# A nanobody against a methionine-rich site on a TfoX domain protein

A phenylalanine sits on a loop of the target, a TfoX N-terminal domain-containing protein from Nocardioidaceae. It shares its site with a cluster of methionines, a tryptophan and several basic residues. Against this site, a script mutated a 125-residue nanobody, building each design on the best one so far, called the parent. Every structure and binding outcome here came from computation, and none was measured.

Target sequence: MAYDVELADRIRDVLETTDDLDVPSEVVEKQMFGGLGFLVGGHMAVAAGSRGDLMVRVDPDRAPELLALAHVEPMVMSGRPAEGWLRVAAEGCLEVDDLRRWVEVGLERVRQLPPKPGKG

Starting nanobody: QVQLVESGGGSVQAGGSLRLSCAASGRTSSLYLVAWFRQAPGKERENVAVIDWINGGAYYAESVKGRFTISRDNAKNTVYLQMNSLKPEDTAVYYCAASDRNIFPFALEDDYDYWGQGTQVTVSS

Predicted starting complex, target first:
Amino acid sequence: MAYDVELADRIRDVLETTDDLDVPSEVVEKQMFGGLGFLVGGHMAVAAGSRGDLMVRVDPDRAPELLALAHVEPMVMSGRPAEGWLRVAAEGCLEVDDLRRWVEVGLERVRQLPPKPGKG
Amino acid sequence: QVQLVESGGGSVQAGGSLRLSCAASGRTSSLYLVAWFRQAPGKERENVAVIDWINGGAYYAESVKGRFTISRDNAKNTVYLQMNSLKPEDTAVYYCAASDRNIFPFALEDDYDYWGQGTQVTVSS
């Protein structure tokens, strides 16, 4: 499997208990390279990695301050950072409050983006 | 502007092979990613394979890993999808898509700006 199933279940639990989901449409899950993505309003907010790591969509202007936190790394592909994405190591997601905080960062970012037609 | 033209689709029996081509023209030096997507009847379009246009790194959907290979011929600005050990479940219209934005690894279909017309692949059992 290309993602950590336990982490995906934990993300589902966080998303089901957040008061910040204002859209009546449900979260959409998509299996992708290197993870299972969780989409809100057509935008991927977070993704579960294969080794318990979490990929989080962030405002690029906030990325430098978030990168200063423990267990946070740039999302790097082919030697280049992916703009607007961070990777949080499994150690940074062990506690439910830490996972919830990171999921909320991703949700906050996607609310800033224009809605995509069709699904969310 | 970038134009993409797919070719190489067709019908094949299960276990067979096909090679798809995607010829890119126009301002191809601005590209970051080229991908193959597919859409089976009644299903959503799914990403099958992606190649980093600059360094050639390749990534695959789990359902095709080990059977499909994406590659690029730098001299021809052409991306290939070699499809081996084909299954009836691989039957779909295959689309080539490209992005000039650095949004890997999570580029969704809406993040690809340039699309080919699609080529049909049919795998009979």
């Amino acid at each position: 499997m290309a993602y950590d199933v336990e982490l995906a279940d934990r993300i589902r639990d966080v998303l089901e208990t957040t008061d910040d989901l204002d859209v009546p449409s449900e979260v959409v899950e998509k299996q992708m390279f290197g993870g299972l993505g969780f989409l809100v309003g057509g935008h991927m907010a977070v993704a579960a990695g294969s080794r318990g790591d979490l990929m989080v969509r962030v405002d690029p202007d906030r990325a430098p301050e978030l990168l200063a936190l423990a267990h946070v790394e740039p999302m790097v592909m082919s030697g280049r950072p992916a703009e607007g994405w961070l990777r949080v190591a499994a150690e940074g997601c062990l506690e439910v409050d830490d996972l919830r905080r990171w999921v909320e960062v991703g949700l906050e970012r996607v609310r800033q983006l224009p809605p995509k037609p069709g699904k969310g | 502007q970038v134009q993409l033209v797919e070719s190489g689709g067709g019908s094949v029996q299960a276990g067979g092979s096909l090679r798809l081509s995607c010829a890119a023209s126009g301002r191809t030096s601005s590209l970051y990613l080229v991908a193959w997507f597919r859409q089976a009847p009644g299903k959503e379009r799914e990403n099958v394979a992606v190649i980093d246009w600059i360094n050639g790194g390749a990534y695959y959907a789990e359902s095709v890993k080990g059977r499909f290979t994406i590659s690029r011929d730098n001299a021809k600005n052409t991306v290939y999808l070699q499809m081996n050990s084909l299954k009836p479940e691989d039957t779909a219209v295959y689309y080539c898509a490209a992005s000039d934005r650095n949004i890997f690894p999570f580029a969704l279909e809406d993040d690809y700006d340039y699309w080919g017309q699609g080529t049909q692949v049919t795998v009979s059992s």

Residues are numbered sequentially along each chain, without an antibody numbering scheme. In the starting model, the nanobody's Asn47, Val50 and Tyr59 gathered around that phenylalanine, the target's Phe33. Asp52 in CDR2 formed a salt bridge with the target's Arg80. CDR3 lay across the target's Met32, Leu39, Met44, Met77 and Trp85, while its Asp110 and Asp111 paired with the target's Lys116.

## Design 1: I54G

Replacing Ile54 in CDR2 with glycine left predicted affinity about the same. The isoleucine had only grazed the target's Arg80, and the glycine did likewise. Removing a whole hydrophobic side chain at no apparent cost suggested that it had contributed little to the interface. The starting nanobody remained the parent.

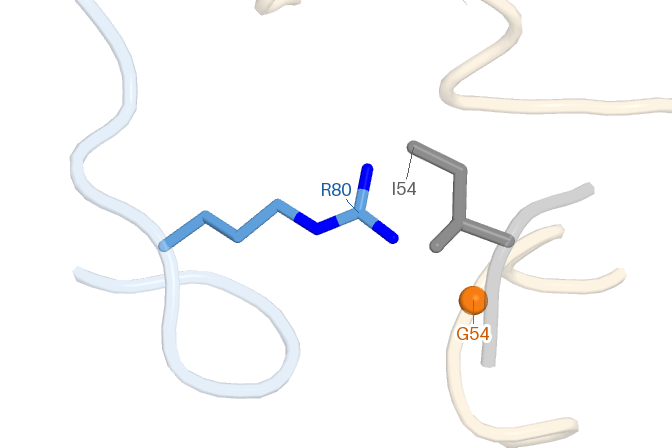
I54G beside the target's Arg80, with the old side chain in gray, the new residue in orange and target residues in blue. Here and below, any dashes link polar atoms that lie close in one sampled model; the discussion ignores those that don't recur across predictions.

## Design 2: Y32F, V50M, N102L and F106I

These four mutations together were predicted to weaken binding, and the model could not place the nanobody with confidence. In the parent, Tyr32 of CDR1 had rested on the target's Arg80, and Val50 of CDR2 on Phe33. In CDR3, Asn102 had skimmed the target's Arg80, Pro81 and Glu83, while Phe106 lay against Met44 and Trp85.

Isoleucine may have been a poor substitute for the ring at 106, or methionine too long at 50, but no single mutation could be blamed. The set was discarded.

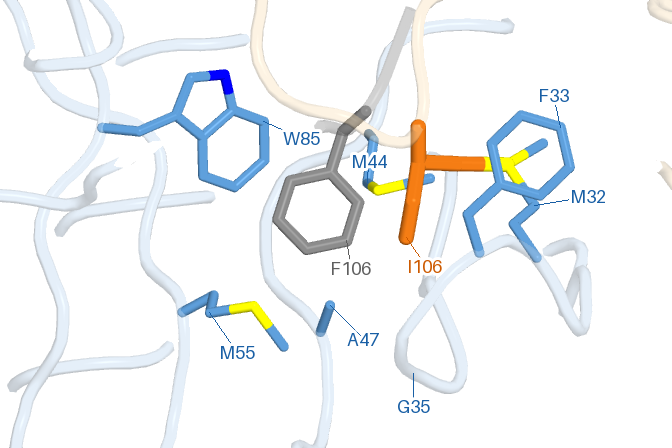
F106I among target residues including Met32, Phe33, Met44, Met55 and Trp85.

## Design 3: Y59D, N102F, F106V and A107V

With Y59D in CDR2 and N102F, F106V and A107V in CDR3, the nanobody was more likely to bind, by the model. Where Asn102 had hardly reached the target, Phe102 lay against Met77, Arg80 and Ala82. An aromatic ring suits such a spot because it can pack against both methionine and the flat end of an arginine.

The neighboring residues changed partners. Position 106 left the target's Met44 and Trp85 for Phe33 and Met77, while the nanobody's Pro105 moved from Met77 to Met32 and Met44. Val107 pressed against the target's Met32 and Phe33, where alanine had only brushed Met32. Asp59 kept the contact with Phe33 but lost Met77.

The gain probably reflected this reseating of CDR3, although the mutations could not be credited separately. All four were carried into the new parent.

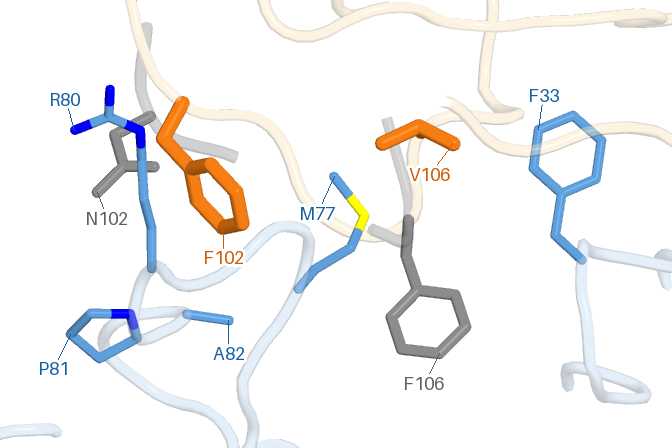
F106V and N102F near the target's Phe33, Met77, Arg80, Pro81 and Ala82, with the old binder overlaid on the new pose.

## Design 4: D110S

Predicted affinity was lower when Asp110 in CDR3 became serine, and no reliable pose emerged. In this parent the aspartate made only marginal contact with the target's Lys116, so direct contacts did not explain the loss. Its negative charge may have helped near that lysine even without a close pairing. Asp110 was retained.

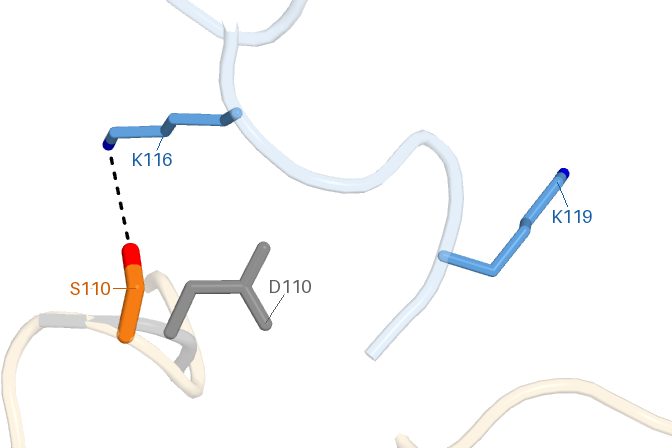
D110S near the target's Lys116 and Lys119.

## Design 5: V107Y

Tyrosine in place of Val107 in CDR3 was expected to reduce affinity sharply. The valine had nestled against the target's Met32 and Phe33, whereas the mutant had no dependable placement. A compact side chain can fit where a long, rigid ring cannot, so crowding was a plausible cause. The parent kept its valine.

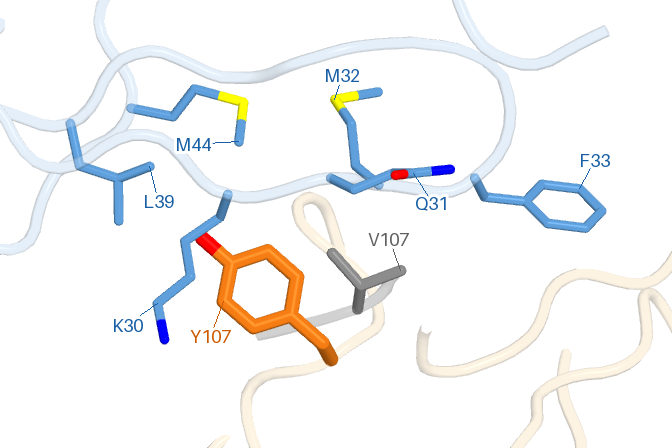
V107Y among the target's Lys30, Gln31, Met32, Phe33, Leu39 and Met44.

## Design 6: Y32E, I54L, F102E and I103A

This combination ranked far lower than the parent, and its binding geometry was uncertain. The nanobody's Tyr32 had both leaned on and hydrogen-bonded to the target's Arg80, and Phe102 had covered Met77, Arg80 and Ala82. Ile54 and Ile103 had been peripheral, just reaching the target's Arg80 and Met77, respectively.

Glutamates might seem natural partners for an arginine. Here they replaced aromatic rings, however, and the lost packing may have outweighed any attraction between charges. That remained an inference from four simultaneous mutations, none of which was kept.

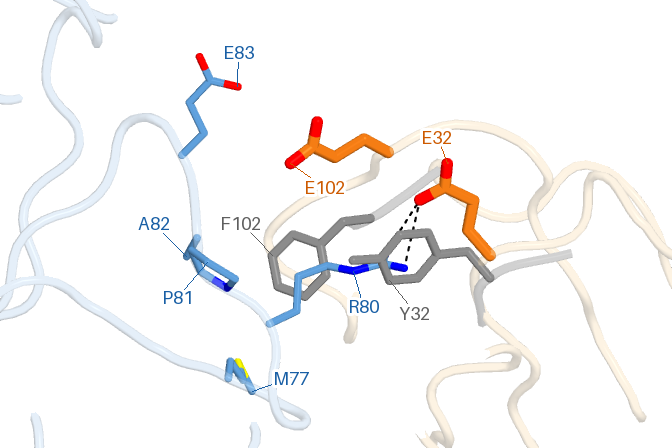
F102E and Y32E beside the target's Met77, Arg80, Pro81, Ala82 and Glu83.

## Design 7: D59Y

Returning position 59 in CDR2 to tyrosine was predicted to strengthen binding. Aspartate had touched only the target's Phe33. Tyrosine spanned Phe33, Met77 and Ser78 and formed a hydrogen bond to the Ser78 backbone. The nanobody's Asp52 and Asn55 also gained hydrogen bonds to Ser78, although Asn47 lost its contact with Phe33 and Asp111 its salt bridge with Lys116.

Tyrosine appeared to suit this boundary by offering a ring to the nonpolar residues and a hydroxyl to the polar one. The result also suggested that Design 3 had advanced through its CDR3 mutations, despite Y59D. This design became the parent.

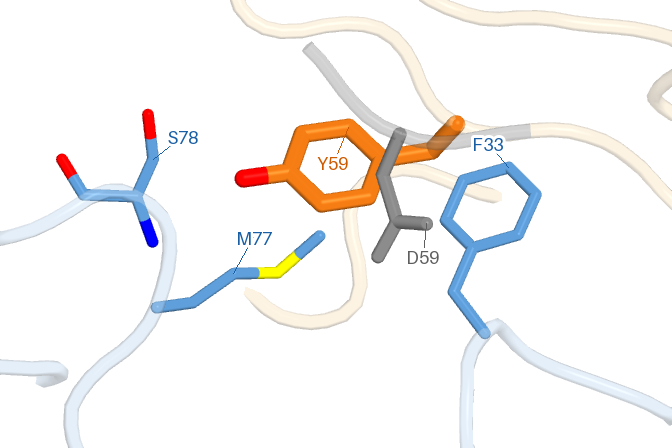
D59Y beside the target's Phe33, Met77 and Ser78.

## Design 8: D52Y

Changing Asp52 in CDR2 to tyrosine made the nanobody much less likely to bind, by the model. The aspartate had supplied a salt bridge to the target's Arg80 and a hydrogen bond to Ser78. Tyrosine merely lay against Ser78.

The disturbance reached CDR3, where Phe102 lost the target's Arg80 and Val106 lost Met77, though Val107 picked up Lys30. The small, charged aspartate probably held this target loop in a way that a bulky neutral ring could not. It stayed in the parent.

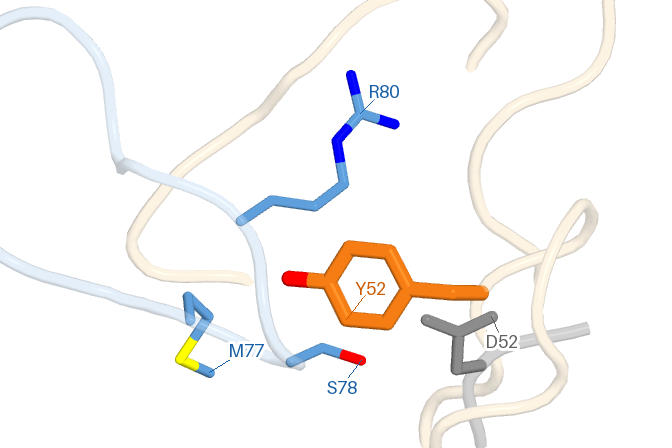
D52Y beside the target's Met77, Ser78 and Arg80.

## Design 9: F104M

Predicted affinity was far lower with methionine replacing Phe104 in CDR3, and the model settled on no trustworthy arrangement. In the starting complex this phenylalanine had packed only against the target's Met77. In the current parent it was surrounded by Met32, Met75, Met77, Ala82 and Trp85.

Aromatic rings interact well with methionine sulfur and with tryptophan. A slimmer, more flexible side chain probably filled this pocket less well, despite also being hydrophobic. The mutation was dropped.

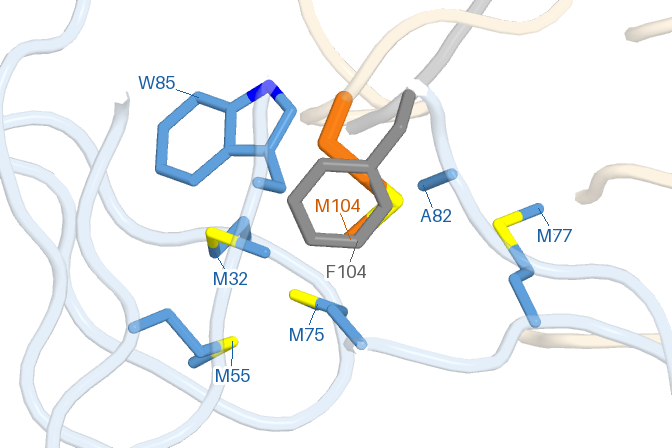
F104M among the target's Met32, Met55, Met75, Met77, Ala82 and Trp85.

## Design 10: V106W

Tryptophan in place of Val106 in CDR3 was expected to enhance affinity. It preserved valine's contacts with the target's Phe33 and Met77 and extended to Ser78. The nanobody's Val107 gained contact with the target's Lys30, and Leu108 with Leu39. In exchange, Tyr32 eased away from the target's Arg80, and Pro105 from Met32.

Unlike its neighbor at 107, position 106 apparently had room for a large ring, which could cover more of the surface between Phe33 and Met77. V106W was carried forward.

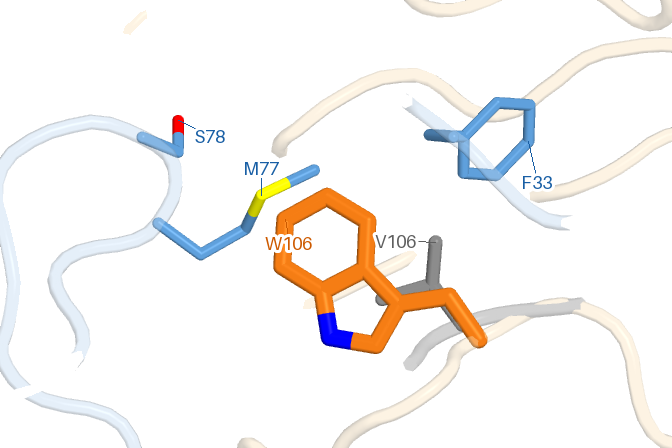
V106W beside the target's Phe33, Met77 and Ser78.

## Design 11: Y32F, N55D, L108T and E109L

Together these mutations were predicted to weaken binding greatly, leaving the pose unresolved. In the parent, Tyr32 of CDR1 and Glu109 of CDR3 had only glancing contacts, with the target's Arg80 and Lys119, respectively. Asn55 of CDR2 had hydrogen-bonded to Ser78, including its backbone, and Leu108 of CDR3 had rested against Lys30 and Leu39.

Aspartate lacks asparagine's side-chain hydrogen-bond donor, and threonine is shorter and more polar than leucine. Either change could have mattered, but their effects were not separated. The parent was unchanged.

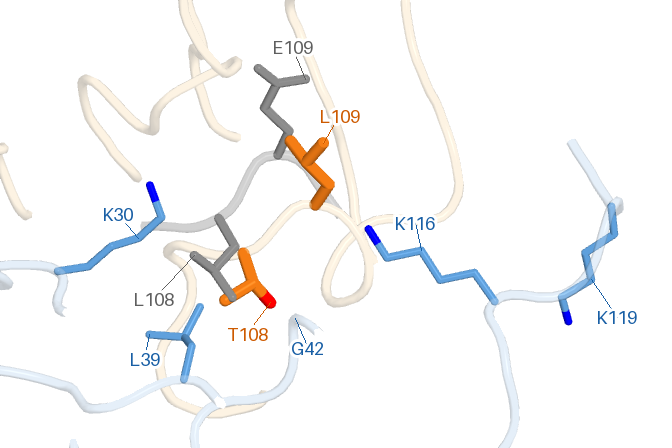
L108T and E109L near the target's Lys30, Leu39, Gly42, Lys116 and Lys119.

## Design 12: N55D, Y59R, V107A and L108Y

This set ranked far below the parent and yielded no convincing complex. Every mutation altered an established contact. In CDR2, Asn55 and Tyr59 had both hydrogen-bonded to the target's Ser78, with the tyrosine also covering Phe33 and Met77. In CDR3, Val107 had met the target's Lys30, Met32 and Phe33, and Leu108 had met Lys30 and Leu39.

Arginine brought a charge to a largely nonpolar patch, alanine offered less surface, and tyrosine added bulk at 108. N55D had now appeared in two lower-ranked sets, which raised suspicion without establishing a cause. All four were set aside.

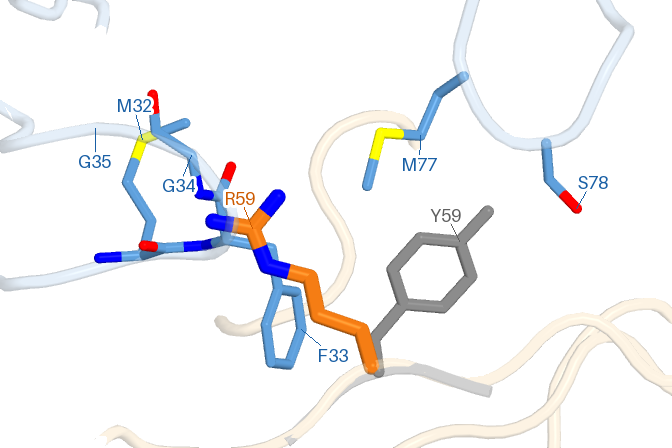
Y59R near the target's Met32, Phe33, Met77 and Ser78, with the variant overlaid on the earlier design's pose.

## Design 13: P105I

Exchanging Pro105 in CDR3 for isoleucine was expected to reduce affinity severely, and the model gave no firm orientation. The proline had touched the target's Met44, a modest contact that hardly accounted for so large an effect. Proline also restricts the backbone, and this one may have shaped the loop so that Phe104 and Trp106 could reach their separate patches. It was retained.

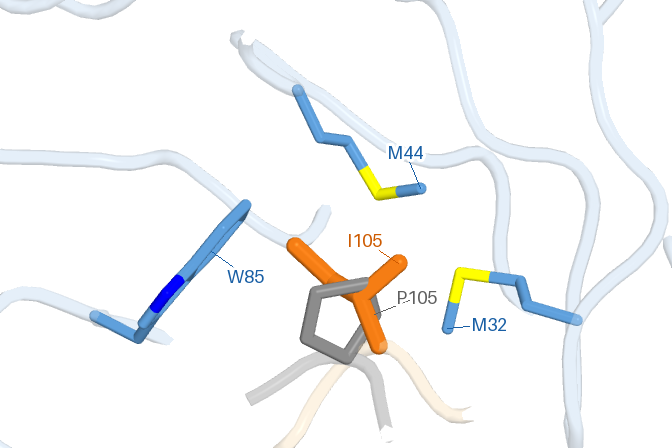
P105I near the target's Met32, Met44 and Trp85.

## Design 14: D110N

With asparagine replacing Asp110 in CDR3, predicted affinity was lower. The parent's aspartate formed a salt bridge with the target's Lys116, whereas asparagine only lay alongside that lysine. The two side chains are nearly the same size, so the comparison pointed to charge as the useful property, in agreement with D110S. The aspartate stayed.

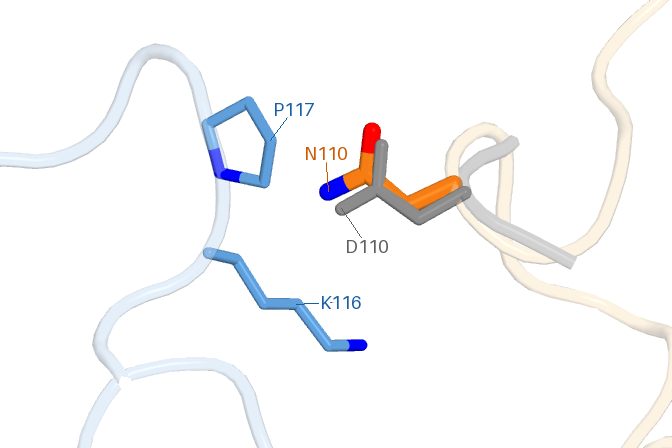
D110N beside the target's Lys116 and Pro117.

## Design 15: F104L, W106I, L108F and E109D

These four CDR3 mutations left the nanobody far less likely to bind, by the model, with no well-defined pose. The parent's Phe104 had filled the pocket formed by the target's Met32, Met55, Met75, Met77, Ala82 and Trp85, and Trp106 had covered Phe33, Met77 and Ser78. Leu108 had lain against the target's Lys30 and Leu39, while Glu109 scarcely reached Lys119.

Losing both aromatic rings was a plausible explanation, consistent with the single mutations at 104 and 106, though the other changes may have contributed. The set was not adopted.

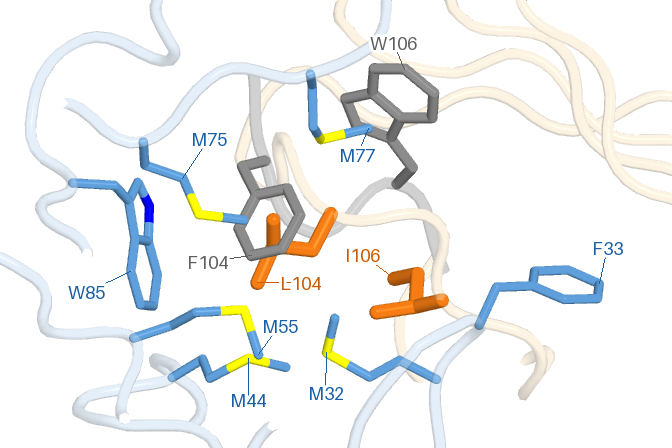
F104L and W106I among the target's Met32, Phe33, Met44, Met55, Met75, Met77 and Trp85.

## The resulting nanobody

Design 10 was the best overall. It ranked far higher than the starting nanobody, and its modelled interface was moderately confident. Its net mutations were N102F, F106W and A107V, all in CDR3, since position 59 had returned to tyrosine.

Final sequence: QVQLVESGGGSVQAGGSLRLSCAASGRTSSLYLVAWFRQAPGKERENVAVIDWINGGAYYAESVKGRFTISRDNAKNTVYLQMNSLKPEDTAVYYCAASDRFIFPWVLEDDYDYWGQGTQVTVSS

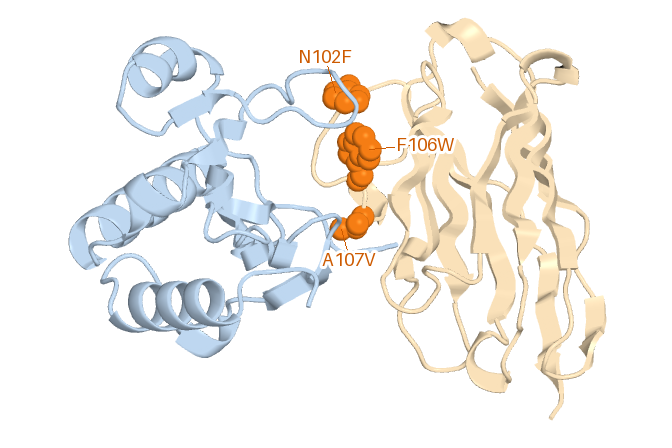
The whole final complex, with the target in pale blue, the nanobody in pale orange and side chains that differ from the start as orange spheres.

## What this target wants from a binder

The predictions favored a hydrophobic CDR3 with a specific shape. Phe104 occupied the target's pocket of methionines and Trp85, Pro105 probably set the loop's bend, and Trp106 covered Phe33 and Met77. Position 107 suited a compact valine against the target's Met32 and Phe33. Phe102 beside Met77 and Arg80, and Leu108 beside Lys30 and Leu39, completed the packing, though neither was tested alone.

Around this core, the predictions favored well-placed polar groups. The nanobody's Asp52, Asn55 and Tyr59 hydrogen-bonded to the target's Ser78, with Tyr59 also joining Val50 against Phe33. Negative charges at 52 and 110 paired with the target's Arg80 and Lys116, respectively.

The changes to avoid, by the model, were removing either of those charges, giving up the ring at 59 or 104, replacing the proline at 105, and placing a bulky ring at 52 or 107. Added size helped predicted binding at 106, where the surface seemed to have room for it.